The target is a bacterial cupin domain-containing protein, and the binder is a nanobody (VHH). The site lies mostly toward the target's C-terminal end, on a helix and the loops that flank it.

Target sequence: MSGKGRRQGRPDRPGEADPSSSTPAPVFRHLDDPDVAWHKVKSQRNADGTESHVWEKWLAFSPDPPYLSLYARYDPGMIVRRHGHRSPHLVFVLEGHLDAGGRPCPPGTHIELPLGAQFGPLVAGPDGAVLFEVMLGDPRSWSDDPDAFAEACRARGVTPLPDPPLDLPAWLVDLRSRWDVGPD

Starting nanobody sequence: QVQLVETGGGLVQPGGSLRLSCTASGFEIIFYNMNWVRQAPGKGLEWLSGIWGDSGYTYYVDSVKGRFTISRDNAKNTLYLQMNSLQPDDTAVYFCARSISDRGGDLGAMNYWGQGTQVTVSS

This is the structural model for those sequences.
Amino acid sequence: MSGKGRRQGRPDRPGEADPSSSTPAPVFRHLDDPDVAWHKVKSQRNADGTESHVWEKWLAFSPDPPYLSLYARYDPGMIVRRHGHRSPHLVFVLEGHLDAGGRPCPPGTHIELPLGAQFGPLVAGPDGAVLFEVMLGDPRSWSDDPDAFAEACRARGVTPLPDPPLDLPAWLVDLRSRWDVGPD
Amino acid sequence: QVQLVETGGGLVQPGGSLRLSCTASGFEIIFYNMNWVRQAPGKGLEWLSGIWGDSGYTYYVDSVKGRFTISRDNAKNTLYLQMNSLQPDDTAVYFCARSISDRGGDLGAMNYWGQGTQVTVSS
């Protein structure tokens, strides 16, 4: 009898998804879990010669349906260009201060970016900022106002640095390449 | 005044190499999506490669991957295209262009262009 390719089931365990089940299990992550690591994703040189970065902990990622949630830390004075995402984007300011295109965003601020909306440039305050963010679909960003970013940097003596290499799992790197930044 | 000036073109034999430079003035290239585009005799504009603003990610049309390398020196405000294994079909005027958008390959978003430099690949 060929077709005996039936998978030997992993033993059922509380809290694990059963591949034969029609109901997925919840996934729990804590910021202090050893496999929830910081990734440096943006870097800049400040006027005083120090560096500031955006750091992220990815908390959930799904390719189908697509979504991404993350916990972000902006170092003091960090500038992020005005941008949107290819999906709705939710931001909650947890700590510090974020200026979004001239709008002050203290802790407790929630920012909703419908599809097609942009915000920024974003400027973290002197104590930085901590955010929780969700992209409700394709998480890739886009920008069409580089002049605003250039002005924000020049006004503050900031020089952006190239993005650090991403230390992401191979399947995530491959997924991002399928969402190439080509003509659409 | 925004200005882009390409240099480094010339005549090269098949299989040869050239390095093109594009010096920018009036803006800092680190903030923009910078691109190389070419126009072969009797043909339209063909986007070849781009380097995305502050991220530094690079993108290539499939036909030049592995042969051409885009790079930049932000301190010199200069964009480069290293072209290896050149063939007669690479004969064209090569332009650098600045994009208003960081969506690569969009010729319509390229709002400043250099005057171009001629590359001729011939025996």

Residues are numbered sequentially along each chain, without an antibody numbering scheme. Every structure and outcome here is a computed prediction, untested by experiment. Each trial alters the working design, meaning the best one so far.

Which direction does predicted binding move with p.Asp102Phe in CDR3?

Result: Sharply downward. The binder's Asp102 rests against target Trp142 and Ser143, hydrogen bonding to the Ser143 backbone through both its own backbone and its side chain. The variant has no reliable pose. Phenylalanine cannot make the side-chain bond and may be too bulky here.

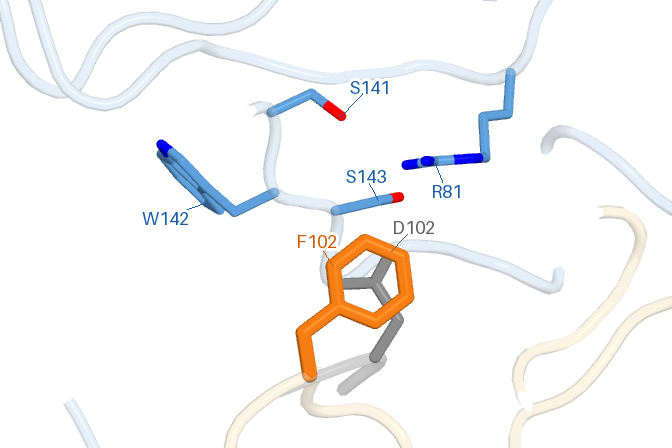
Close-up of p.Asp102Phe laid onto the earlier pose, with the old side chain gray, the new one orange and target Arg81, Ser141, Trp142 and Ser143 blue. These views use one predicted model apiece and draw its polar contacts as dashes; some don't hold up in repeat predictions, and the text doesn't count them.

Are p.Ser55His and p.Tyr59Leu, together in CDR2, tolerated without loss of predicted affinity?

Result: No, predicted affinity is lost. Beforehand, Ser55 shares a backbone hydrogen bond with target Asp163, and Tyr59 grazes target Asp180. The variant cannot be placed with confidence, and neither substitution can be blamed alone.

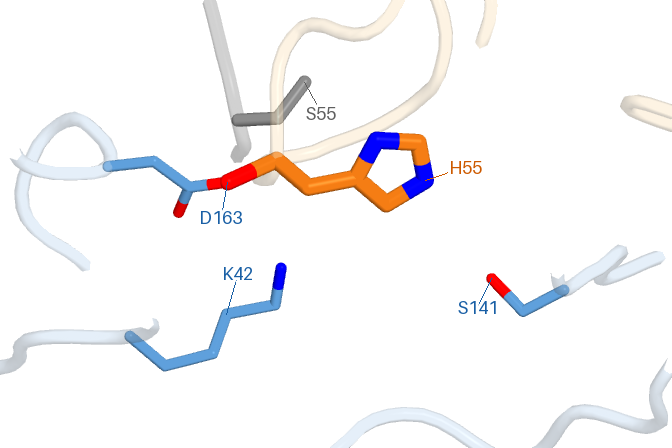
Close-up of p.Ser55His with target Lys42, Ser141 and Asp163.

Is modelled binding diminished in the variant carrying p.Ile100Ser and p.Arg103Thr in CDR3?

Result: Yes, diminished. Ile100 only skims target Asp144, Asp145 and Pro146, and Arg103 just reaches target Asp184. With two small polar replacements the pose becomes uncertain, which such faint contacts do little to explain.

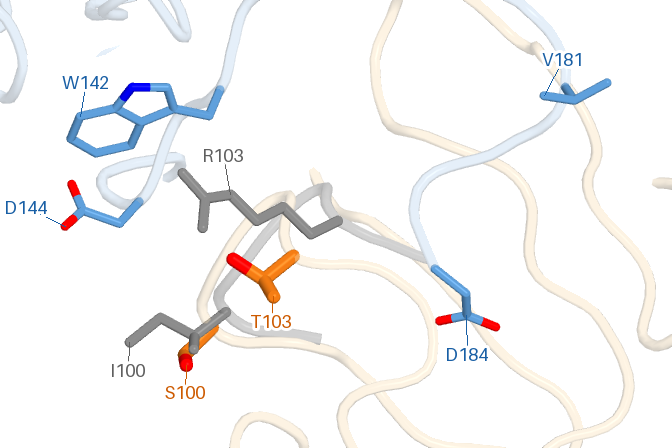
Close-up of p.Ile100Ser and p.Arg103Thr with target Trp142, Asp144, Val181 and Asp184.

Can you say whether p.Ile100Gly alone hurts or helps predicted binding?

Result: It hurts. Glycine removes the side chain beside target Asp144 to Pro146, and no dependable pose emerges. The isoleucine may supply useful nonpolar bulk, or glycine may leave CDR3 too flexible.

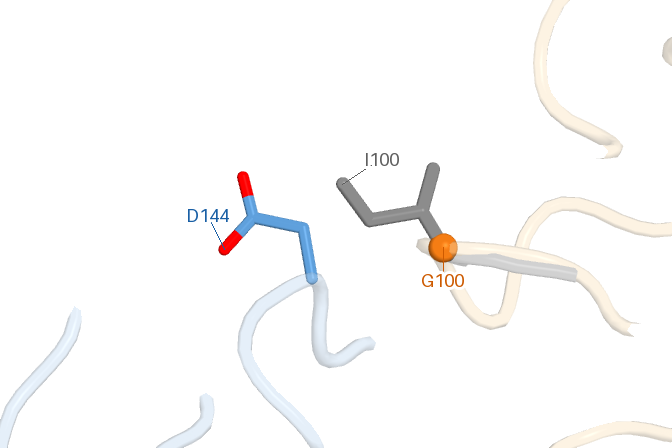
Close-up of p.Ile100Gly with target Asp144.

What do p.Phe31Glu in CDR1 and p.Asp54Glu in CDR2 do to the computed strength of the complex?

Result: They weaken it greatly. Phe31 lies on a nonpolar target patch of Phe149, Ala150, Cys153 and Pro160, while Asp54 forms salt bridges with target Lys42 and Arg81. The variant's placement is unresolved. Putting a charge on that patch is plausibly costlier than lengthening an acid, but this trial does not separate the two.

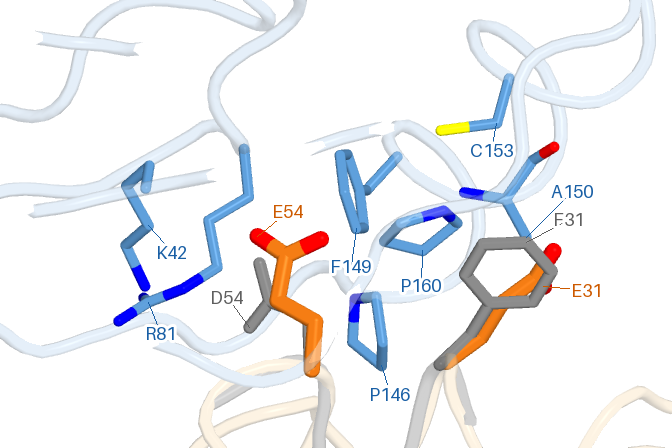
Close-up of p.Phe31Glu and p.Asp54Glu laid onto the earlier pose, with target Lys42, Arg81, Phe149, Ala150, Cys153 and Pro160.

Which way does predicted binding move with p.Gly104Ile in CDR3?

Result: Sharply upward. Gly104 hardly meets target Gly182 and Pro183, whereas isoleucine settles against Pro183. A hydrocarbon side chain probably suits the nonpolar proline ring, and replacing glycine may also steady the loop. This variant becomes the working design.

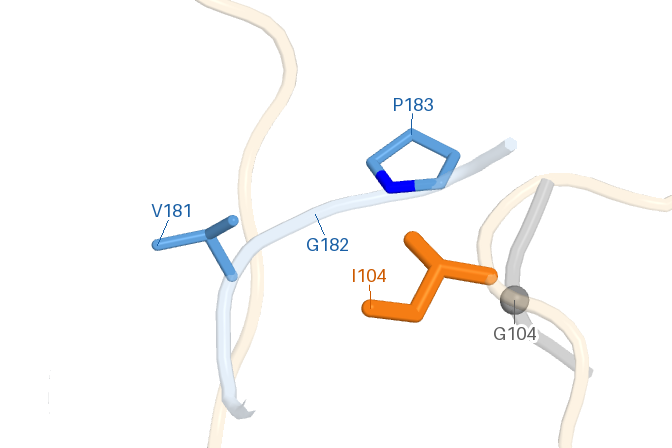
Close-up of p.Gly104Ile with target Val181, Gly182 and Pro183.

Is p.Ile29Phe in CDR1 tolerated without loss of expected affinity?

Result: No, expected affinity falls steeply. Ile29 has no consistent contact with the target, so contacts do not explain why the variant lacks a convincing pose. Perhaps the larger ring distorts CDR1 and displaces the neighbouring residues that do meet the target.

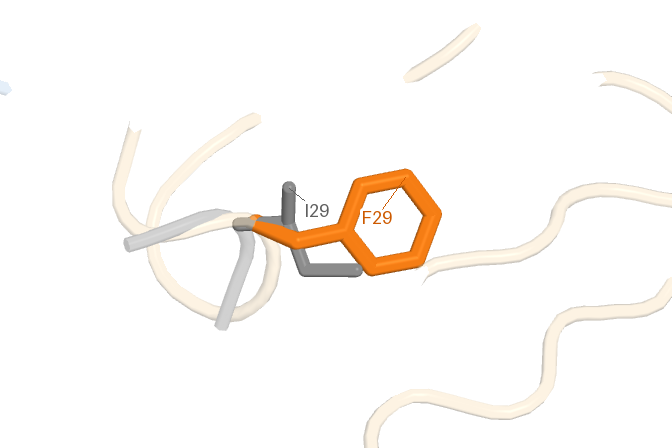
Close-up of p.Ile29Phe, with no target residue near enough to be drawn.

Is predicted binding diminished with p.Glu28Asn in CDR1 and p.Ile100Tyr in CDR3?

Result: Yes, greatly. Glu28 forms a salt bridge with target Arg154, while the neutral Asn28 finds no lasting partner. The binder shifts, and where Ile100 leans on target Pro146 in the working design, Tyr100 only brushes the stretch from Ser143 to Pro146. This trial alone cannot apportion the loss.

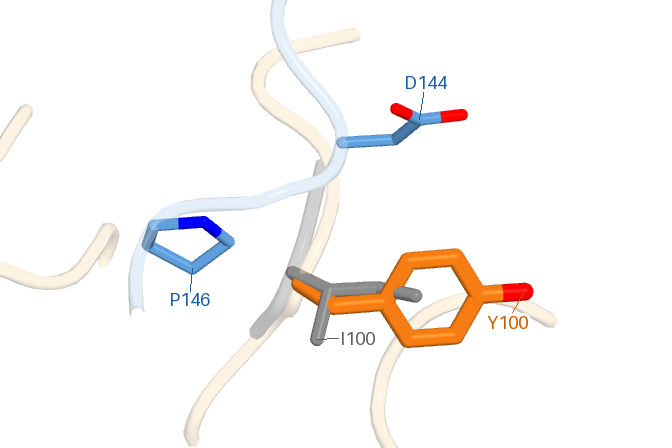
Close-up of p.Ile100Tyr with target Asp144 and Pro146.

Does p.Ile100Tyr by itself hurt or help modelled binding?

Result: It helps, and Tyr100 joins Ile104 in the working design. Tyrosine keeps the contact with target Pro146, and aromatic rings often stack well on proline, which may explain the gain. This points to p.Glu28Asn as the cause of the previous loss, though not necessarily through the salt bridge alone.

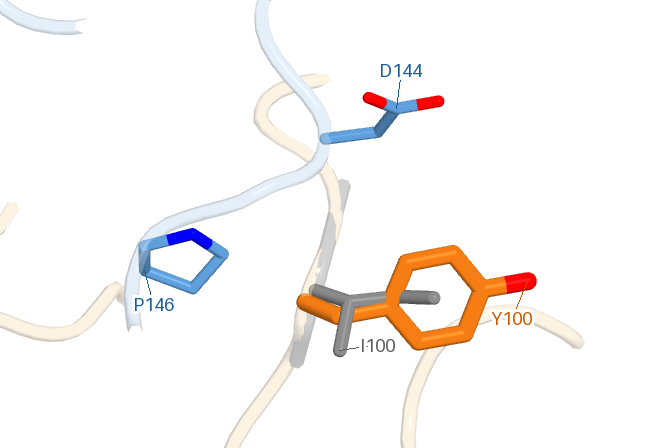
Close-up of p.Ile100Tyr beside target Asp144 and Pro146.

What does p.Ser101Gln in CDR3 do to the predicted strength of the complex?

Result: It weakens it. Ser101 lightly touches target Ser143 and Asp144. Glutamine sits more closely against Asp144, and the binder's Phe31 gains a backbone hydrogen bond to target Arg81. These contacts do not explain the decline, so added contact is no guarantee of a better design.

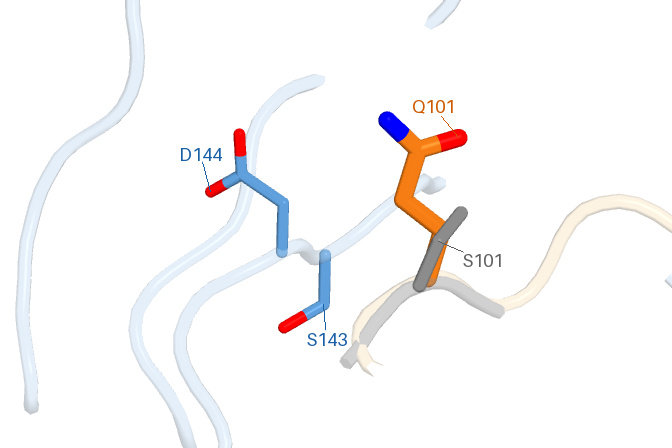
Close-up of p.Ser101Gln with target Ser143 and Asp144.

Which direction does computed binding move with p.Arg103Asp and p.Ile104Gly in CDR3?

Result: Far downward, with no trustworthy pose. Arg103 lies near the like-charged target Arg86, so an acid might seem suitable. However, glycine removes the side chain that covers target Val181 and Pro183. The earlier comparison of glycine and isoleucine makes that the likely cause, leaving the effect of Asp103 unknown.

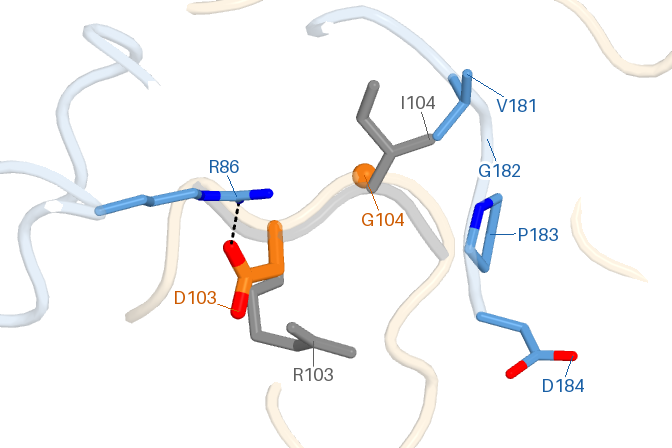
Close-up of p.Arg103Asp and p.Ile104Gly with target Arg86, Val181, Gly182, Pro183 and Asp184.

Is p.Arg98Asn, at the base of CDR3, tolerated without loss of predicted affinity?

Result: No, the predicted loss is large. Arg98 forms a salt bridge with Asp147 on the target helix, and the variant cannot be reliably positioned. Asparagine is uncharged and probably too short to replace that link.

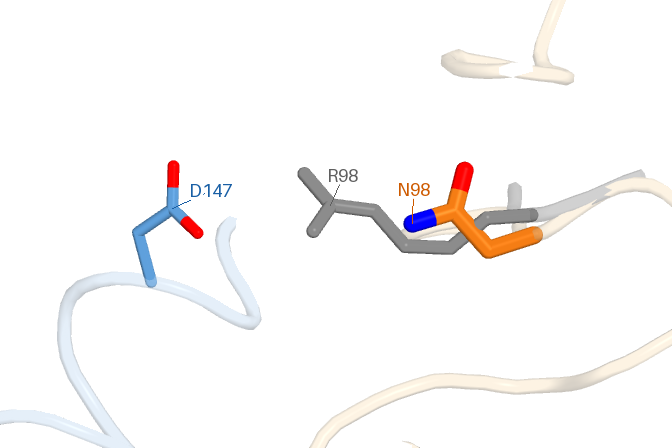
Close-up of p.Arg98Asn laid onto the earlier pose, with target Asp147.

Is expected binding diminished in the p.Tyr100Pro variant?

Result: Yes, severely. The aromatic ring that meets target Pro146 is gone, and the pose is left in doubt. Proline also restricts the backbone and lacks an amide hydrogen, so it may bend CDR3 out of shape.

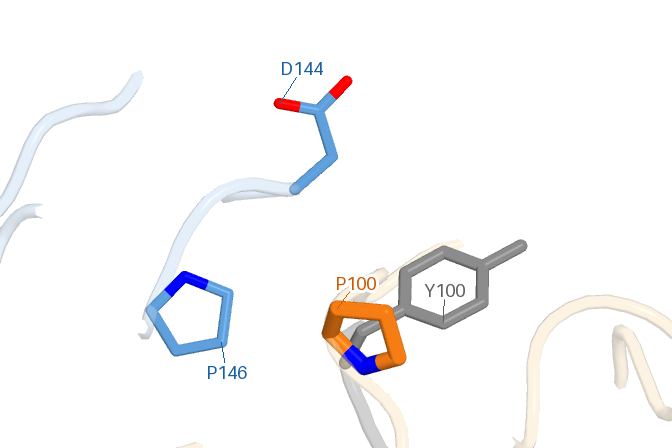
Close-up of p.Tyr100Pro with target Asp144 and Pro146.

Would you say p.Asp54Leu in CDR2 hurts or helps predicted binding?

Result: It hurts badly. Leucine keeps contact with target Phe149, adding Pro160 and a backbone hydrogen bond with Asp163, but cannot form salt bridges with Lys42 and Arg81. The pose shifts: the binder's Ile30 reaches target Leu161 and Pro162, while its Glu28 and Ser55 lose their links to Arg154 and Asp163. Extra nonpolar contact apparently cannot replace the charge pairing.

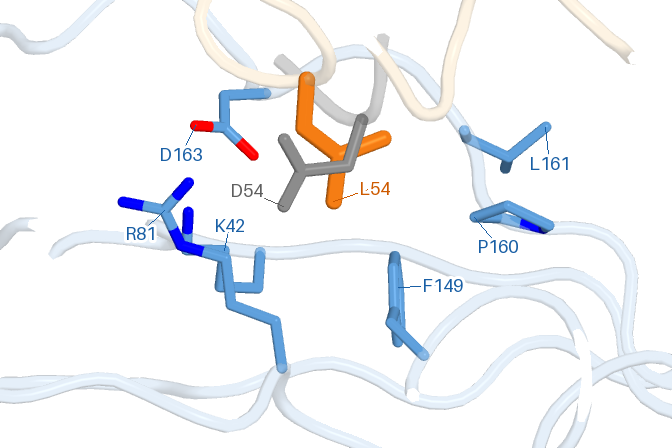
Close-up of p.Asp54Leu with target Lys42, Arg81, Phe149, Pro160, Leu161 and Asp163.

What do p.Asp54Glu and p.Ile104Leu together do to the modelled strength of the complex?

Result: They strengthen it, and both enter the working design. Glu54 keeps the salt bridges with target Lys42 and Arg81 and the contact with Phe149. It also takes over from Ser55 the backbone hydrogen bond with target Asp163, despite lying near that residue's like charge. Leu104 only grazes target Pro183, making less contact than isoleucine.

Elsewhere, Ile30 gains contact with target Leu161 and the Phe31 backbone bonds to target Arg81, while Glu28 loses its salt bridge. Neither substitution can take sole credit. Still, the acceptance of Glu54 here suggests that p.Phe31Glu is the harmful half of that earlier pair.

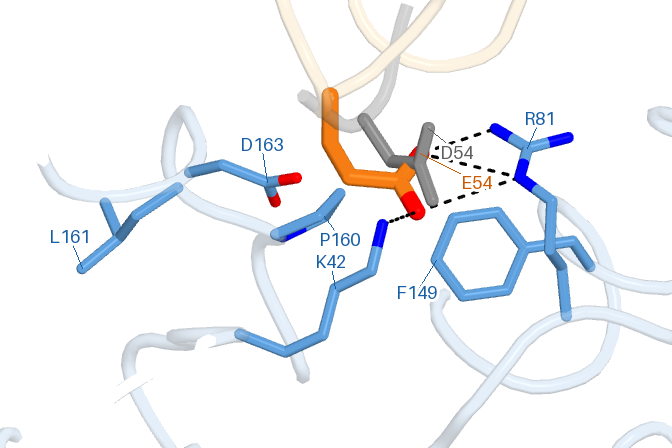
Close-up of p.Asp54Glu with target Lys42, Arg81, Phe149, Pro160, Leu161 and Asp163.

Which way does predicted binding move with p.Phe31Met and p.Glu54Ile?

Result: Steeply downward, with no credible pose. A flexible chain replaces the ring lying on target Phe149, Ala150, Cys153 and Pro160, and a hydrocarbon replaces the acid paired with target Lys42 and Arg81. Either change could contribute.

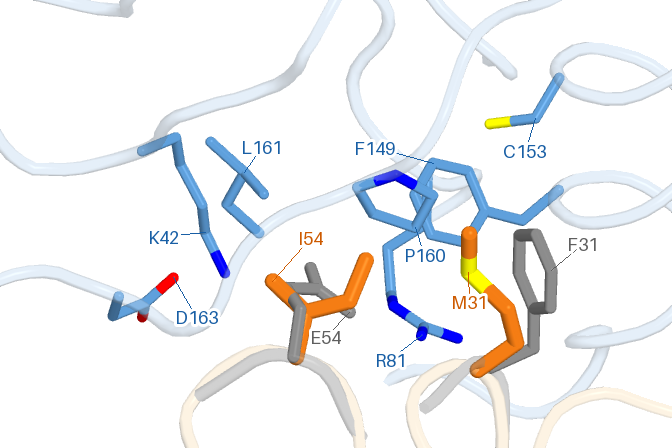
Close-up of p.Phe31Met and p.Glu54Ile laid onto the earlier pose, with target Lys42, Arg81, Phe149, Cys153 and Pro160.

Is p.Glu54Ile alone tolerated without loss of computed affinity?

Result: No, computed affinity drops heavily, and the pose is again uncertain. Like leucine, isoleucine offers target Lys42 and Arg81 no opposite charge, which probably explains both losses. Because this substitution is so damaging alone, the preceding trial says little about methionine at binder position 31.

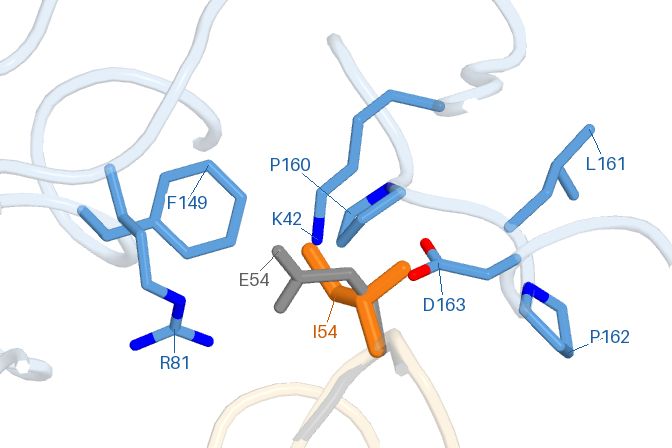
Close-up of p.Glu54Ile laid onto the earlier pose, with target Lys42, Arg81, Phe149 and Pro160 to Asp163.

Is predicted binding diminished in the variant with p.Ser55His alone?

Result: Yes, diminished. Ser55 now only brushes target Asp163, and histidine presses more fully against it. That contact does not account for the loss, although the ring may fit this part of CDR2 less comfortably than a small residue.

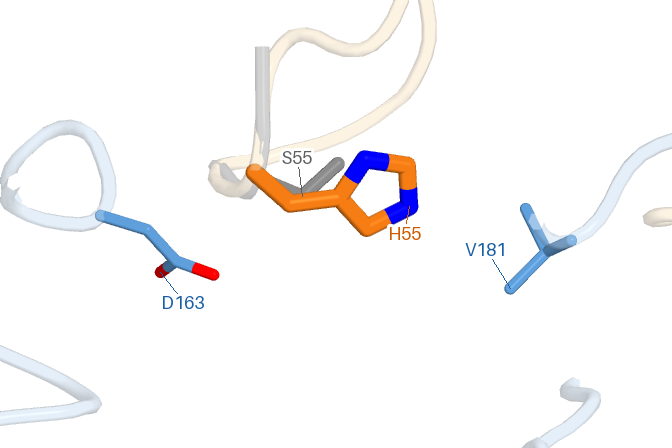
Close-up of p.Ser55His with target Asp163 and Val181.

The best design overall carries p.Asp54Glu, p.Ile100Tyr and p.Gly104Leu relative to the start. It is predicted to bind far better than the starting nanobody, and its interface is modelled with confidence.

Final sequence: QVQLVETGGGLVQPGGSLRLSCTASGFEIIFYNMNWVRQAPGKGLEWLSGIWGESGYTYYVDSVKGRFTISRDNAKNTLYLQMNSLQPDDTAVYFCARSYSDRLGDLGAMNYWGQGTQVTVSS

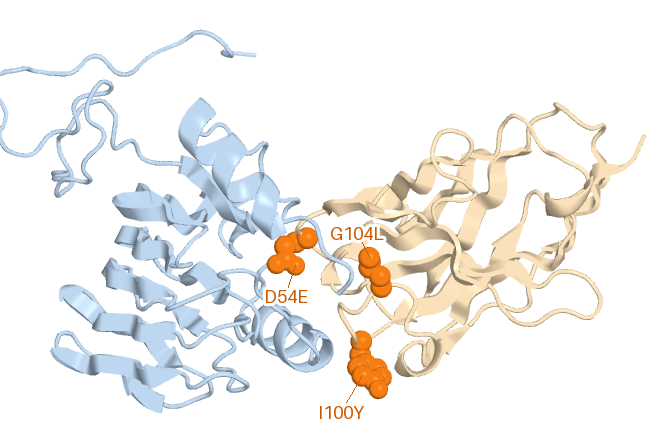
The whole final complex, with the target pale blue, the binder pale orange and the side chains that differ from the start as orange spheres.

For this target, the predictions favor nonpolar contact combined with well-placed charges. In CDR2 they favor an acid at position 54, facing target Lys42 and Arg81, with a small serine beside it. In CDR1, Phe31 covers the target patch of Phe149, Ala150, Cys153 and Pro160. Its neighbours Ile30 and Tyr32 meet target Pro160 to Pro162 and Pro146 to Asp147 respectively, though neither is varied here.

In CDR3, the predictions favor Arg98 opposite target Asp147, tyrosine at 100 against target Pro146, and Asp102 bonded to the backbone of target Ser143. Position 104 does best with an aliphatic side chain near target Pro183, although the trials do not settle the choice between isoleucine and leucine.

The predictions disfavor hydrophobic replacements for the acids at binder positions 54 and 102, glycine at 100 or 104, proline at 100, asparagine at 28 or 98, and probably a charge at 31. They also disfavor the larger side chains tried at 29, 55 and 101, even where these add contact with the target.